# Substitutions in a minibinder against a family 2 glycosyl transferase

Target, glycosyl transferase family 2: MIVSFHDTACGARFPQRGQDVIKFLITRRRRETLAAPKVPVPGSSPGREADRSLHLRPVMEQEVPVAPEAGRVLVVIPAYREEKTIGAVVSAARAQYPYDVLVVNDGSPDGTSGAARTAGAIVLDLPFNLGIGGAVQSAFLYARDRGYDAVVRIDGDGQHEVEDIGKVLEPVIDGRADACIGSRFLGYTGYRGSIPRIFGIHHFRWLVNLFTGYHVTDPTSGFFAINRRLVEFYSANYPSDYPEVDAYILMHRLNARAVEVPVRMYARAEGKSSITTFKAVYYMVKVTLSFLINCIRSLG

Starting minibinder: MSEGERRLAALLFRIYTVMAKAVKAYDKIGGKDPEDLTPEERAALEEYRRLEAEQERLRREFKAEMEAELRRVRERR

Modelled complex:
Amino acid sequence: MIVSFHDTACGARFPQRGQDVIKFLITRRRRETLAAPKVPVPGSSPGREADRSLHLRPVMEQEVPVAPEAGRVLVVIPAYREEKTIGAVVSAARAQYPYDVLVVNDGSPDGTSGAARTAGAIVLDLPFNLGIGGAVQSAFLYARDRGYDAVVRIDGDGQHEVEDIGKVLEPVIDGRADACIGSRFLGYTGYRGSIPRIFGIHHFRWLVNLFTGYHVTDPTSGFFAINRRLVEFYSANYPSDYPEVDAYILMHRLNARAVEVPVRMYARAEGKSSITTFKAVYYMVKVTLSFLINCIRSLG
Amino acid sequence: MSEGERRLAALLFRIYTVMAKAVKAYDKIGGKDPEDLTPEERAALEEYRRLEAEQERLRREFKAEMEAELRRVRERR
Repeated sequence: MIVSFHDTACGARFPQRGQDVIKFLITRRRRETLAAPKVPVPGSSPGREADRSLHLRPVMEQEVPVAPEAGRVLVVIPAYREEKTIGAVVSAARAQYPYDVLVVNDGSPDGTSGAARTAGAIVLDLPFNLGIGGAVQSAFLYARDRGYDAVVRIDGDGQHEVEDIGKVLEPVIDGRADACIGSRFLGYTGYRGSIPRIFGIHHFRWLVNLFTGYHVTDPTSGFFAINRRLVEFYSANYPSDYPEVDAYILMHRLNARAVEVPVRMYARAEGKSSITTFKAVYYMVKVTLSFLINCIRSLG
Repeated sequence: MSEGERRLAALLFRIYTVMAKAVKAYDKIGGKDPEDLTPEERAALEEYRRLEAEQERLRREFKAEMEAELRRVRERR
């Protein structure tokens, strides 16, 4: 997520990502009657059976013998060049929670894998760098194949998000949501970043809200939990190159219930870039308008 | 450019202008405890909240206009 956050905030190419969004809009319209099982939506008549049976039945099925609920949560840490921080993150997670910790080593040339193993993580060594989307999808494949009921993802960069894992997991393991996002922006505290990065986050917040109706304050957060249903879907369908928006569009397509909780995450020091803010506005208007007009002309 | 496309462009300009102002207001308060804000910082927080409410209004207006333009394009076919 941190790599995607940097690239997305300052240099995202709308034409490439816009084509993916256009395909999603077209597919959603044509596939809504094919793909989605009927699921209660806010403001409709929610079914009591759907709330209880969806969460409990996959966990309670006799054909998938699972450990008690605590053993069926996987903490996932995608890592690339994190040899200095990964050991501390793994150790803290294992000290505070009874969950298995999986580090996905995304082809690091340094001692990331060894540090993670020494700290007690399960390590999945990818043969080369797949990028954050590929690393996260690999973790979802692992979780699916091993029968985990929920996954929580955190970054390996040592920002001490470990204390909030329980908070992010709670709505998911309680069946109140299919996904829970740890937001740096709830309460207007906890995140300080450069103006271009804050602008990028607000841009993606706007796009997510436009296409899904979700009110997500931190769409670029790498700190989230998902249930078994989303693990199974994302193991086959996780976007590799623009996950901040596409992941939310896919959740919306599934009628997934998403919530946010406040988390504390210390921002890294960043330089000022006030002059580029105006240029960023002009550029984003130009690119976004071109994309949306082309989208309208394509769909019509 | 059609009238609908001009309306979309105008709304988009307003959206990103309001967004830039919101980001500037947030820069004064980001990473700070709301209980510890100075009066000037509290004013920036209120400005940020106002700009976020304006963003929500503009988003709904933009979505409605986008859907209307899509209908007009489909009717021309």

Nothing here was measured experimentally; all structures and binding effects were computational predictions.

## The two helices

With L12M and M66A in the binder, affinity was expected to decrease sharply. Binder L12, in helix 1, had rested against target W206, V285, T288 and L289, and M66, in helix 2, against target I296. The variant could not be placed reliably. Reshaping one hydrophobic contact while trimming another may have spoiled the fit, and the starting design remained the incumbent.

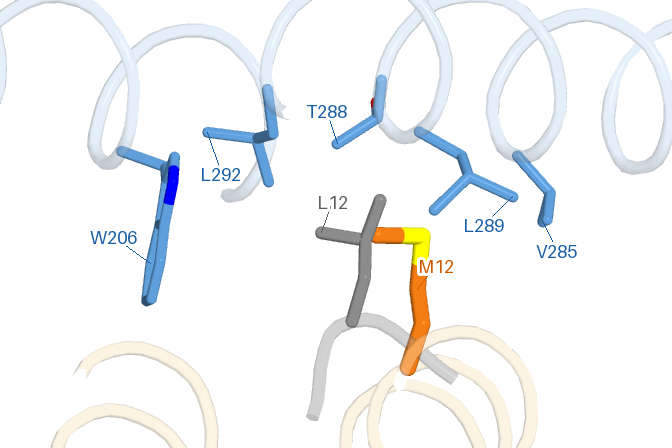
L12M beside target W206, V285, T288, L289 and L292, with the old side chain gray, the new one orange and target residues blue. Each close-up shows one of several predicted models, with close polar atoms joined by dashes; some don't hold up in repeat predictions, and the text doesn't count them.

V23T and R59L, applied together, yielded a predicted looser binder and were not kept. Threonine retained valine's contacts with target I195, I198 and F199, but not H202. Leucine, like arginine, lay against target W206 and N209, while binder K63 gained hydrogen bonding to N209. These mixed changes did not reveal which substitution was costly.

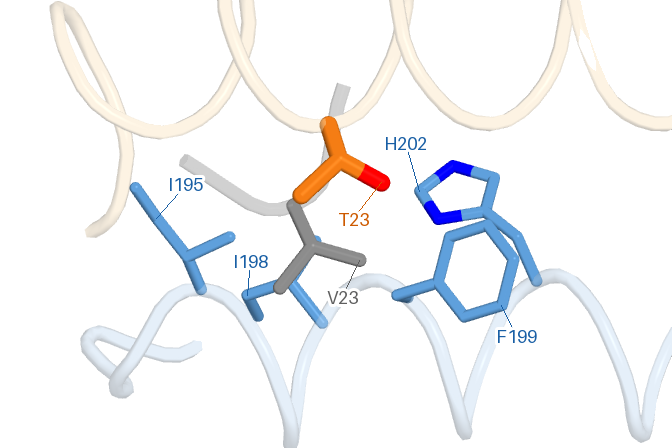
V23T beside target I195, I198, F199 and H202.

The model estimated that F62V and V73R boosted binding, and this variant became the incumbent. Valine only grazed target W206, L210 and L292, where phenylalanine had packed, but binder L12 now reached L292. A smaller residue may have let the neighboring helix settle closer. R73 kept target I296, lost G300 and brought a like charge near R297, offering no obvious explanation for the gain.

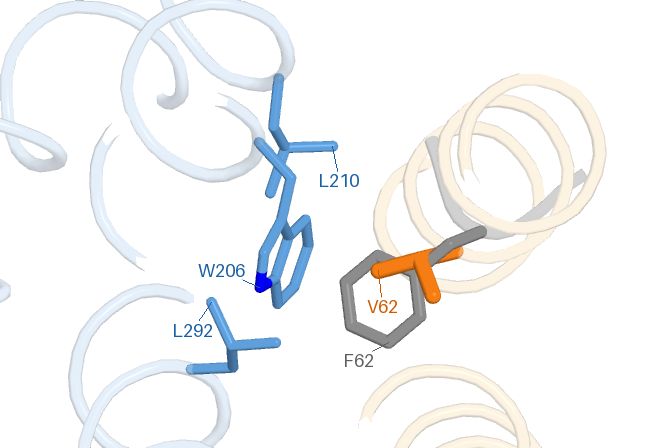
F62V beside target W206, L210 and L292.

When E5L and M66F were introduced, predicted binding weakened, so the incumbent stood. Leucine preserved the contact with target I293 but gave up the salt bridge to R297. F66 added target C295 to L292 and I296, yet binder A9, L12 and D27 lost contact with target L289, L292 and I195, respectively. The missing charge pair or the bulkier ring may have unsettled helix 1.

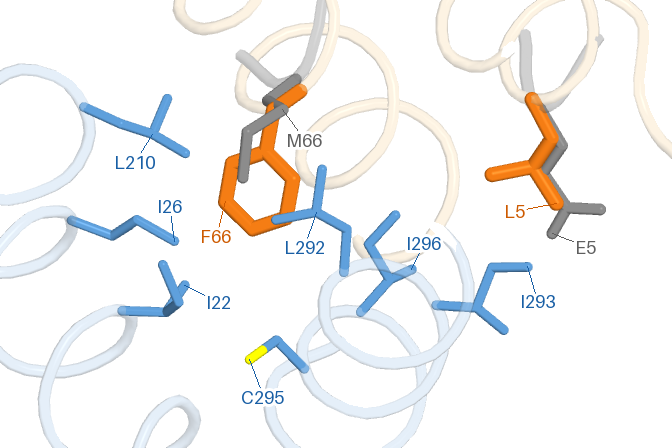
M66F and E5L with target residues including L210, L292, I293, C295 and I296.

## The tyrosines of helix 1

With Y16F and R73W introduced, computed affinity held roughly steady, and neither was adopted. Phenylalanine kept the tyrosine's packing against target H203, W206, V281, M284, V285 and T288, but lost its hydrogen bonds to H203, W206 and T288. W73 left target I296 for R297 and G300, removing the like-charge pairing. Either the hydroxyl mattered little, or gains elsewhere, including binder F13 against target F278, offset its loss.

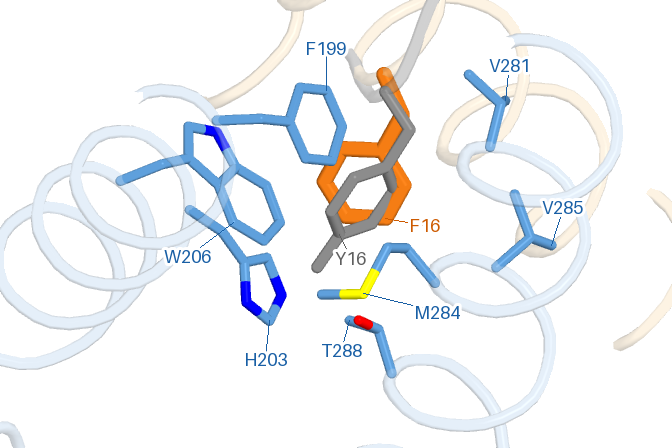
Y16F among target F199, H203, W206, V281, M284, V285 and T288.

With Y26E and R59Y, the modelled complex seemed far more loosely bound, and both were dropped. Binder Y26 had touched target F185, Y188 and I198 and hydrogen-bonded to the Y191 backbone. R59 had lain along target W206, N209 and L210, bonding to the N209 backbone. No dependable pose emerged, but glutamate plausibly suited the aromatic patch poorly, and tyrosine may have lacked arginine's flexible reach.

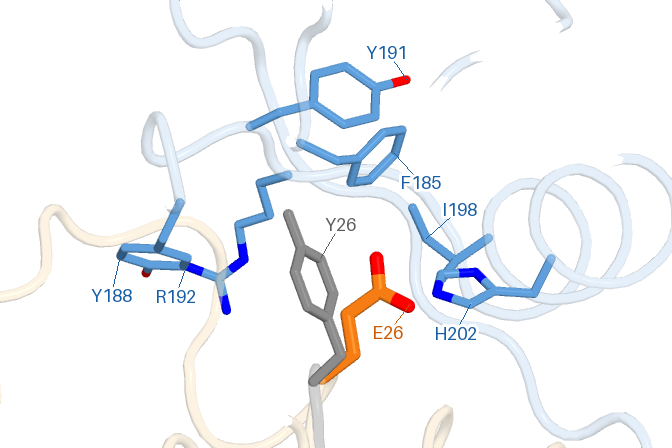
Y26E laid onto the incumbent's pose, near target F185, Y188, Y191 and I198.

For A9N and Y16V, the forecast was a steep drop in affinity, leaving the incumbent in place. The variant's position on the target was uncertain. Asparagine put a larger, polar group where alanine had met target L289. Valine, unlike the earlier phenylalanine, removed the ring that had spanned target H203 and W206 on one side and V285 and T288 on the other. Either change could have been responsible.

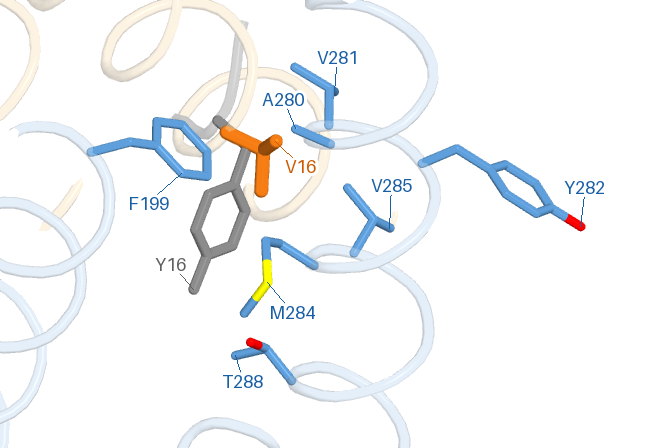
Y16V laid onto the incumbent's pose, near target F199, V281, M284, V285 and T288.

## The connecting loop and its flanks

D33L and Q55M produced a predicted tighter binder, which became the incumbent. In the binder's loop, D33 had formed a salt bridge with target R264, whereas leucine merely brushed target Y188. Methionine, like glutamine before it, scarcely reached target H202. The contacts did not explain the improvement.

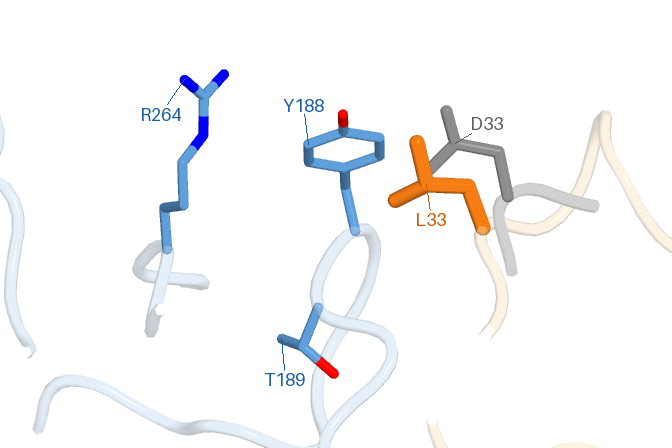
D33L beside target Y188, T189 and R264.

By the model's estimate, V23T, L37F and E75A strengthened binding, and all were carried forward. L37 had made no lasting contact, but phenylalanine reached target Y188, a plausible gain from pairing aromatic rings. T23 matched valine's contacts with target I195, I198 and F199, position 75 stayed off the interface, and binder K24 gained a hydrogen bond to target T277. Since V23T had also appeared in a weaker variant, its own contribution remained unclear.

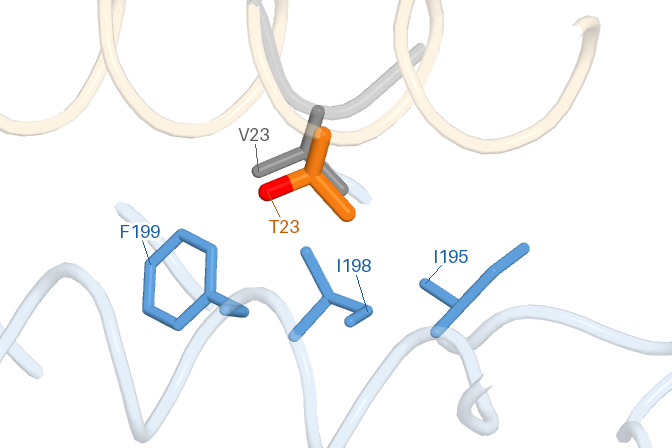
V23T beside target I195, I198 and F199.

Once L33E and K63R were introduced, computed binding weakened greatly, and the pair was discarded. Glutamate lost leucine's light contacts with target T189, G190 and R264. R63 hydrogen-bonded to the backbone of target L210, the residue lysine had leaned on. The backbones of binder I29 and K32 lost their hydrogen bonds to target Y188, and K24 lost its bond to target T277, suggesting that the loop region had been disturbed.

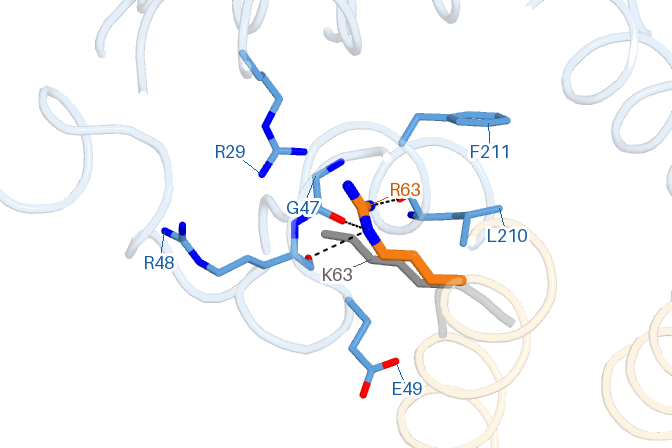
K63R with target residues including L210 and F211.

## Along the helical faces

With F13A and R73F in place, predicted affinity fell, and the incumbent was retained. Binder F13 had covered target V281 and V285, which alanine hardly reached. F73 replaced the like-charge pairing with packing against target R297 and G300. Tryptophan had made the same contacts in a roughly neutral variant, so the missing ring at 13 seemed the likelier cause.

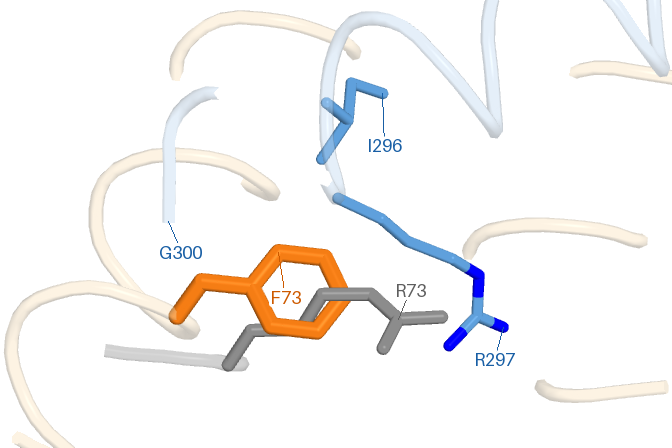
R73F beside target I296, R297 and G300.

With A20G, L33I and R49S, the computed complex appeared more loosely bound, and none was kept. Glycine retained only a faint contact with target F199, losing T277 and V281, while I33 and S49 gave up light contacts with the target's loops. Binder A9, K24 and Y26 also lost their interactions with target L289, T277 and Y188, respectively. Glycine's flexibility may have destabilized helix 1, although its effect was not isolated.

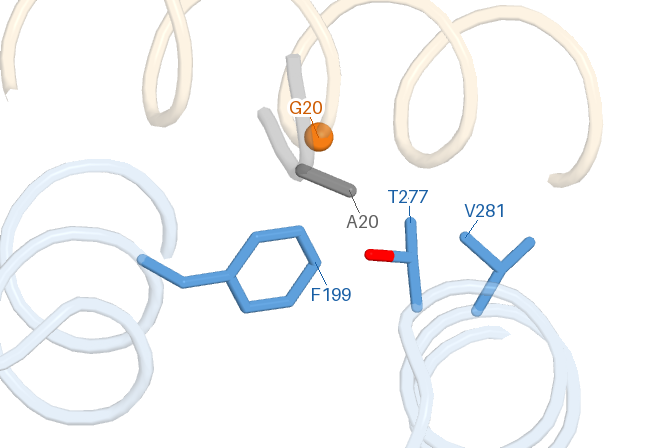
A20G beside target F199, T277 and V281.

In the case of A20F and R59H, affinity was expected to decrease markedly, so both were set aside. The binder shifted, with F20 against target T276 and T277. H59 bonded to target H203 and kept W206, but abandoned N209 and L210. Binder L12 and I15 both lost target W206. A ring may have been too bulky at 20, or histidine too short to replace arginine.

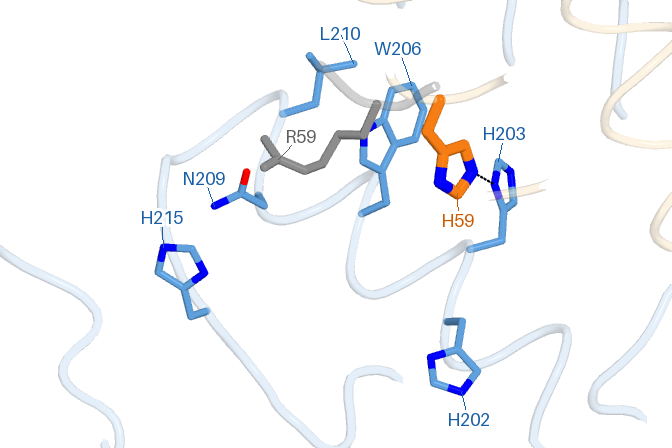
R59H among target H202, H203, W206, N209, L210 and H215.

The model estimated that Y16Q, R49K and E56I greatly diminished binding, and the incumbent stayed. No trustworthy pose was obtained. Binder R49 had only skimmed target F185, G187 and Y188, and E56 had only skimmed target H215, whereas Y16 had been extensively packed. Glutamine can form hydrogen bonds but lacks a broad nonpolar face, so the result was consistent with a need for the ring at 16.

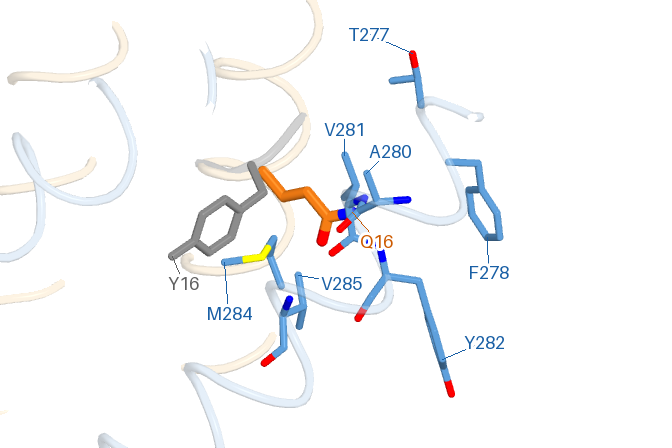
Y16Q laid onto the incumbent's pose, near target T277, V281, M284 and V285.

## Around target Y188 and W206

When T23V, G31D and R49K were introduced, modelled binding weakened, and the variant was not adopted. Position 23 kept target I195, I198 and F199, and K49 settled against target Y188. D31 touched target R192 but lost glycine's backbone hydrogen bond to G190. Bonds from binder K24, I29 and G30 to target T277, Y188 and R192, respectively, also disappeared. Glycine may have allowed a loop shape that aspartate disfavored.

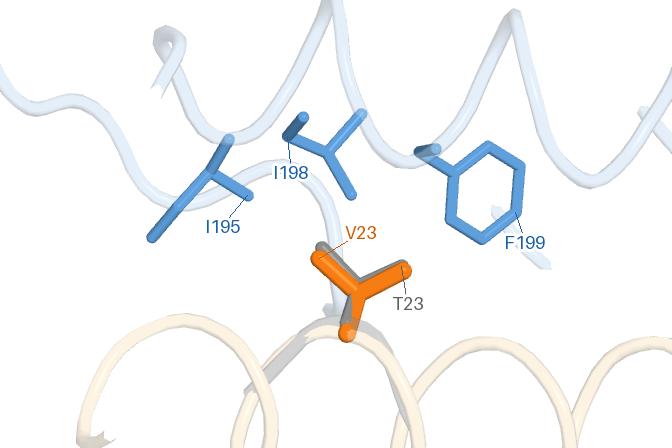
T23V beside target I195, I198 and F199.

With F37L and V62F introduced, predicted affinity fell steeply, so neither reversion was kept. Leucine no longer reached target Y188. The larger F62 touched target W206 but lost L210, while binder Y16 lost both packing and hydrogen bonding with W206, and F13 lost target V285. This fitted the idea that bulk at 62 hindered helix 1, though the two reversions were not separated.

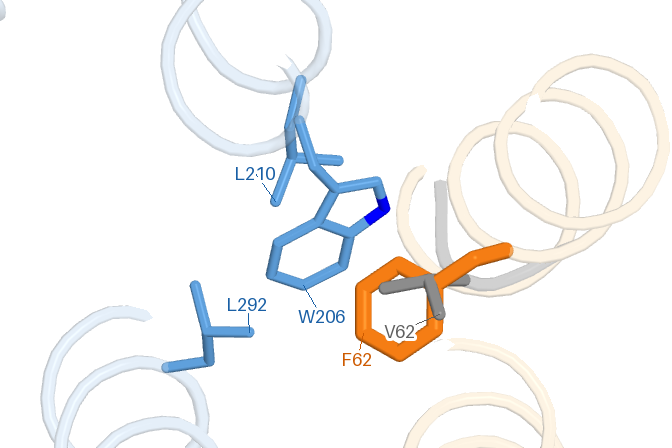
V62F beside target W206, L210 and L292.

## The whole interface

The best design carried V23T, D33L, L37F, Q55M, F62V, V73R and E75A. It was predicted to bind far better than the start, with a confidently modelled interface.

Final sequence: MSEGERRLAALLFRIYTVMAKATKAYDKIGGKLPEDFTPEERAALEEYRRLEAEMERLRREVKAEMEAELRRRRARR

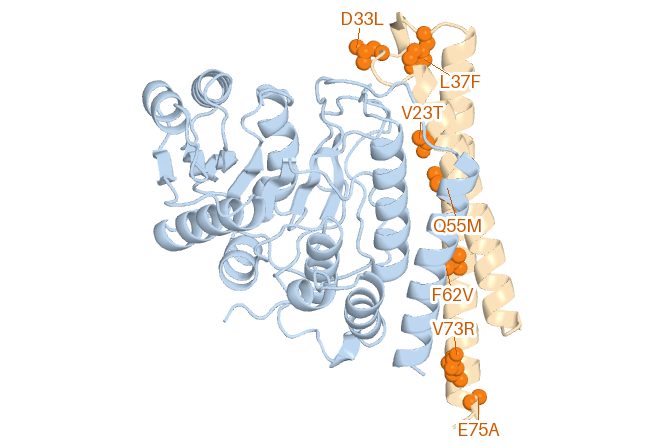
The final complex, with the target pale blue, the binder pale orange and side chains that differ from the start as orange spheres.

The predictions favored a hydrophobic face on helix 1, with binder L12, I15, Y16 and M19 gathered around target W206, and F13 covering target V281 and V285. An aromatic ring at 16 appeared more important than its hydroxyl. Around target Y188, they favored aromatic binder residues at 26 and 37, and a loop with glycine at 31 that could hydrogen-bond through its backbone. The preferred design also had a compact valine at 62, arginine at 59 reaching the target N209 backbone, methionine at 66 against target L292 and I296, and glutamates at 5 and 52 paired with target R297 and R205.

The predictions disfavored variants that removed the binder's rings at 13, 16, 26 or 37, replaced A20 or R59, restored bulk at 62, or broke the loop's backbone hydrogen bonds. Because every variant combined substitutions, these preferences for individual positions remained inferences.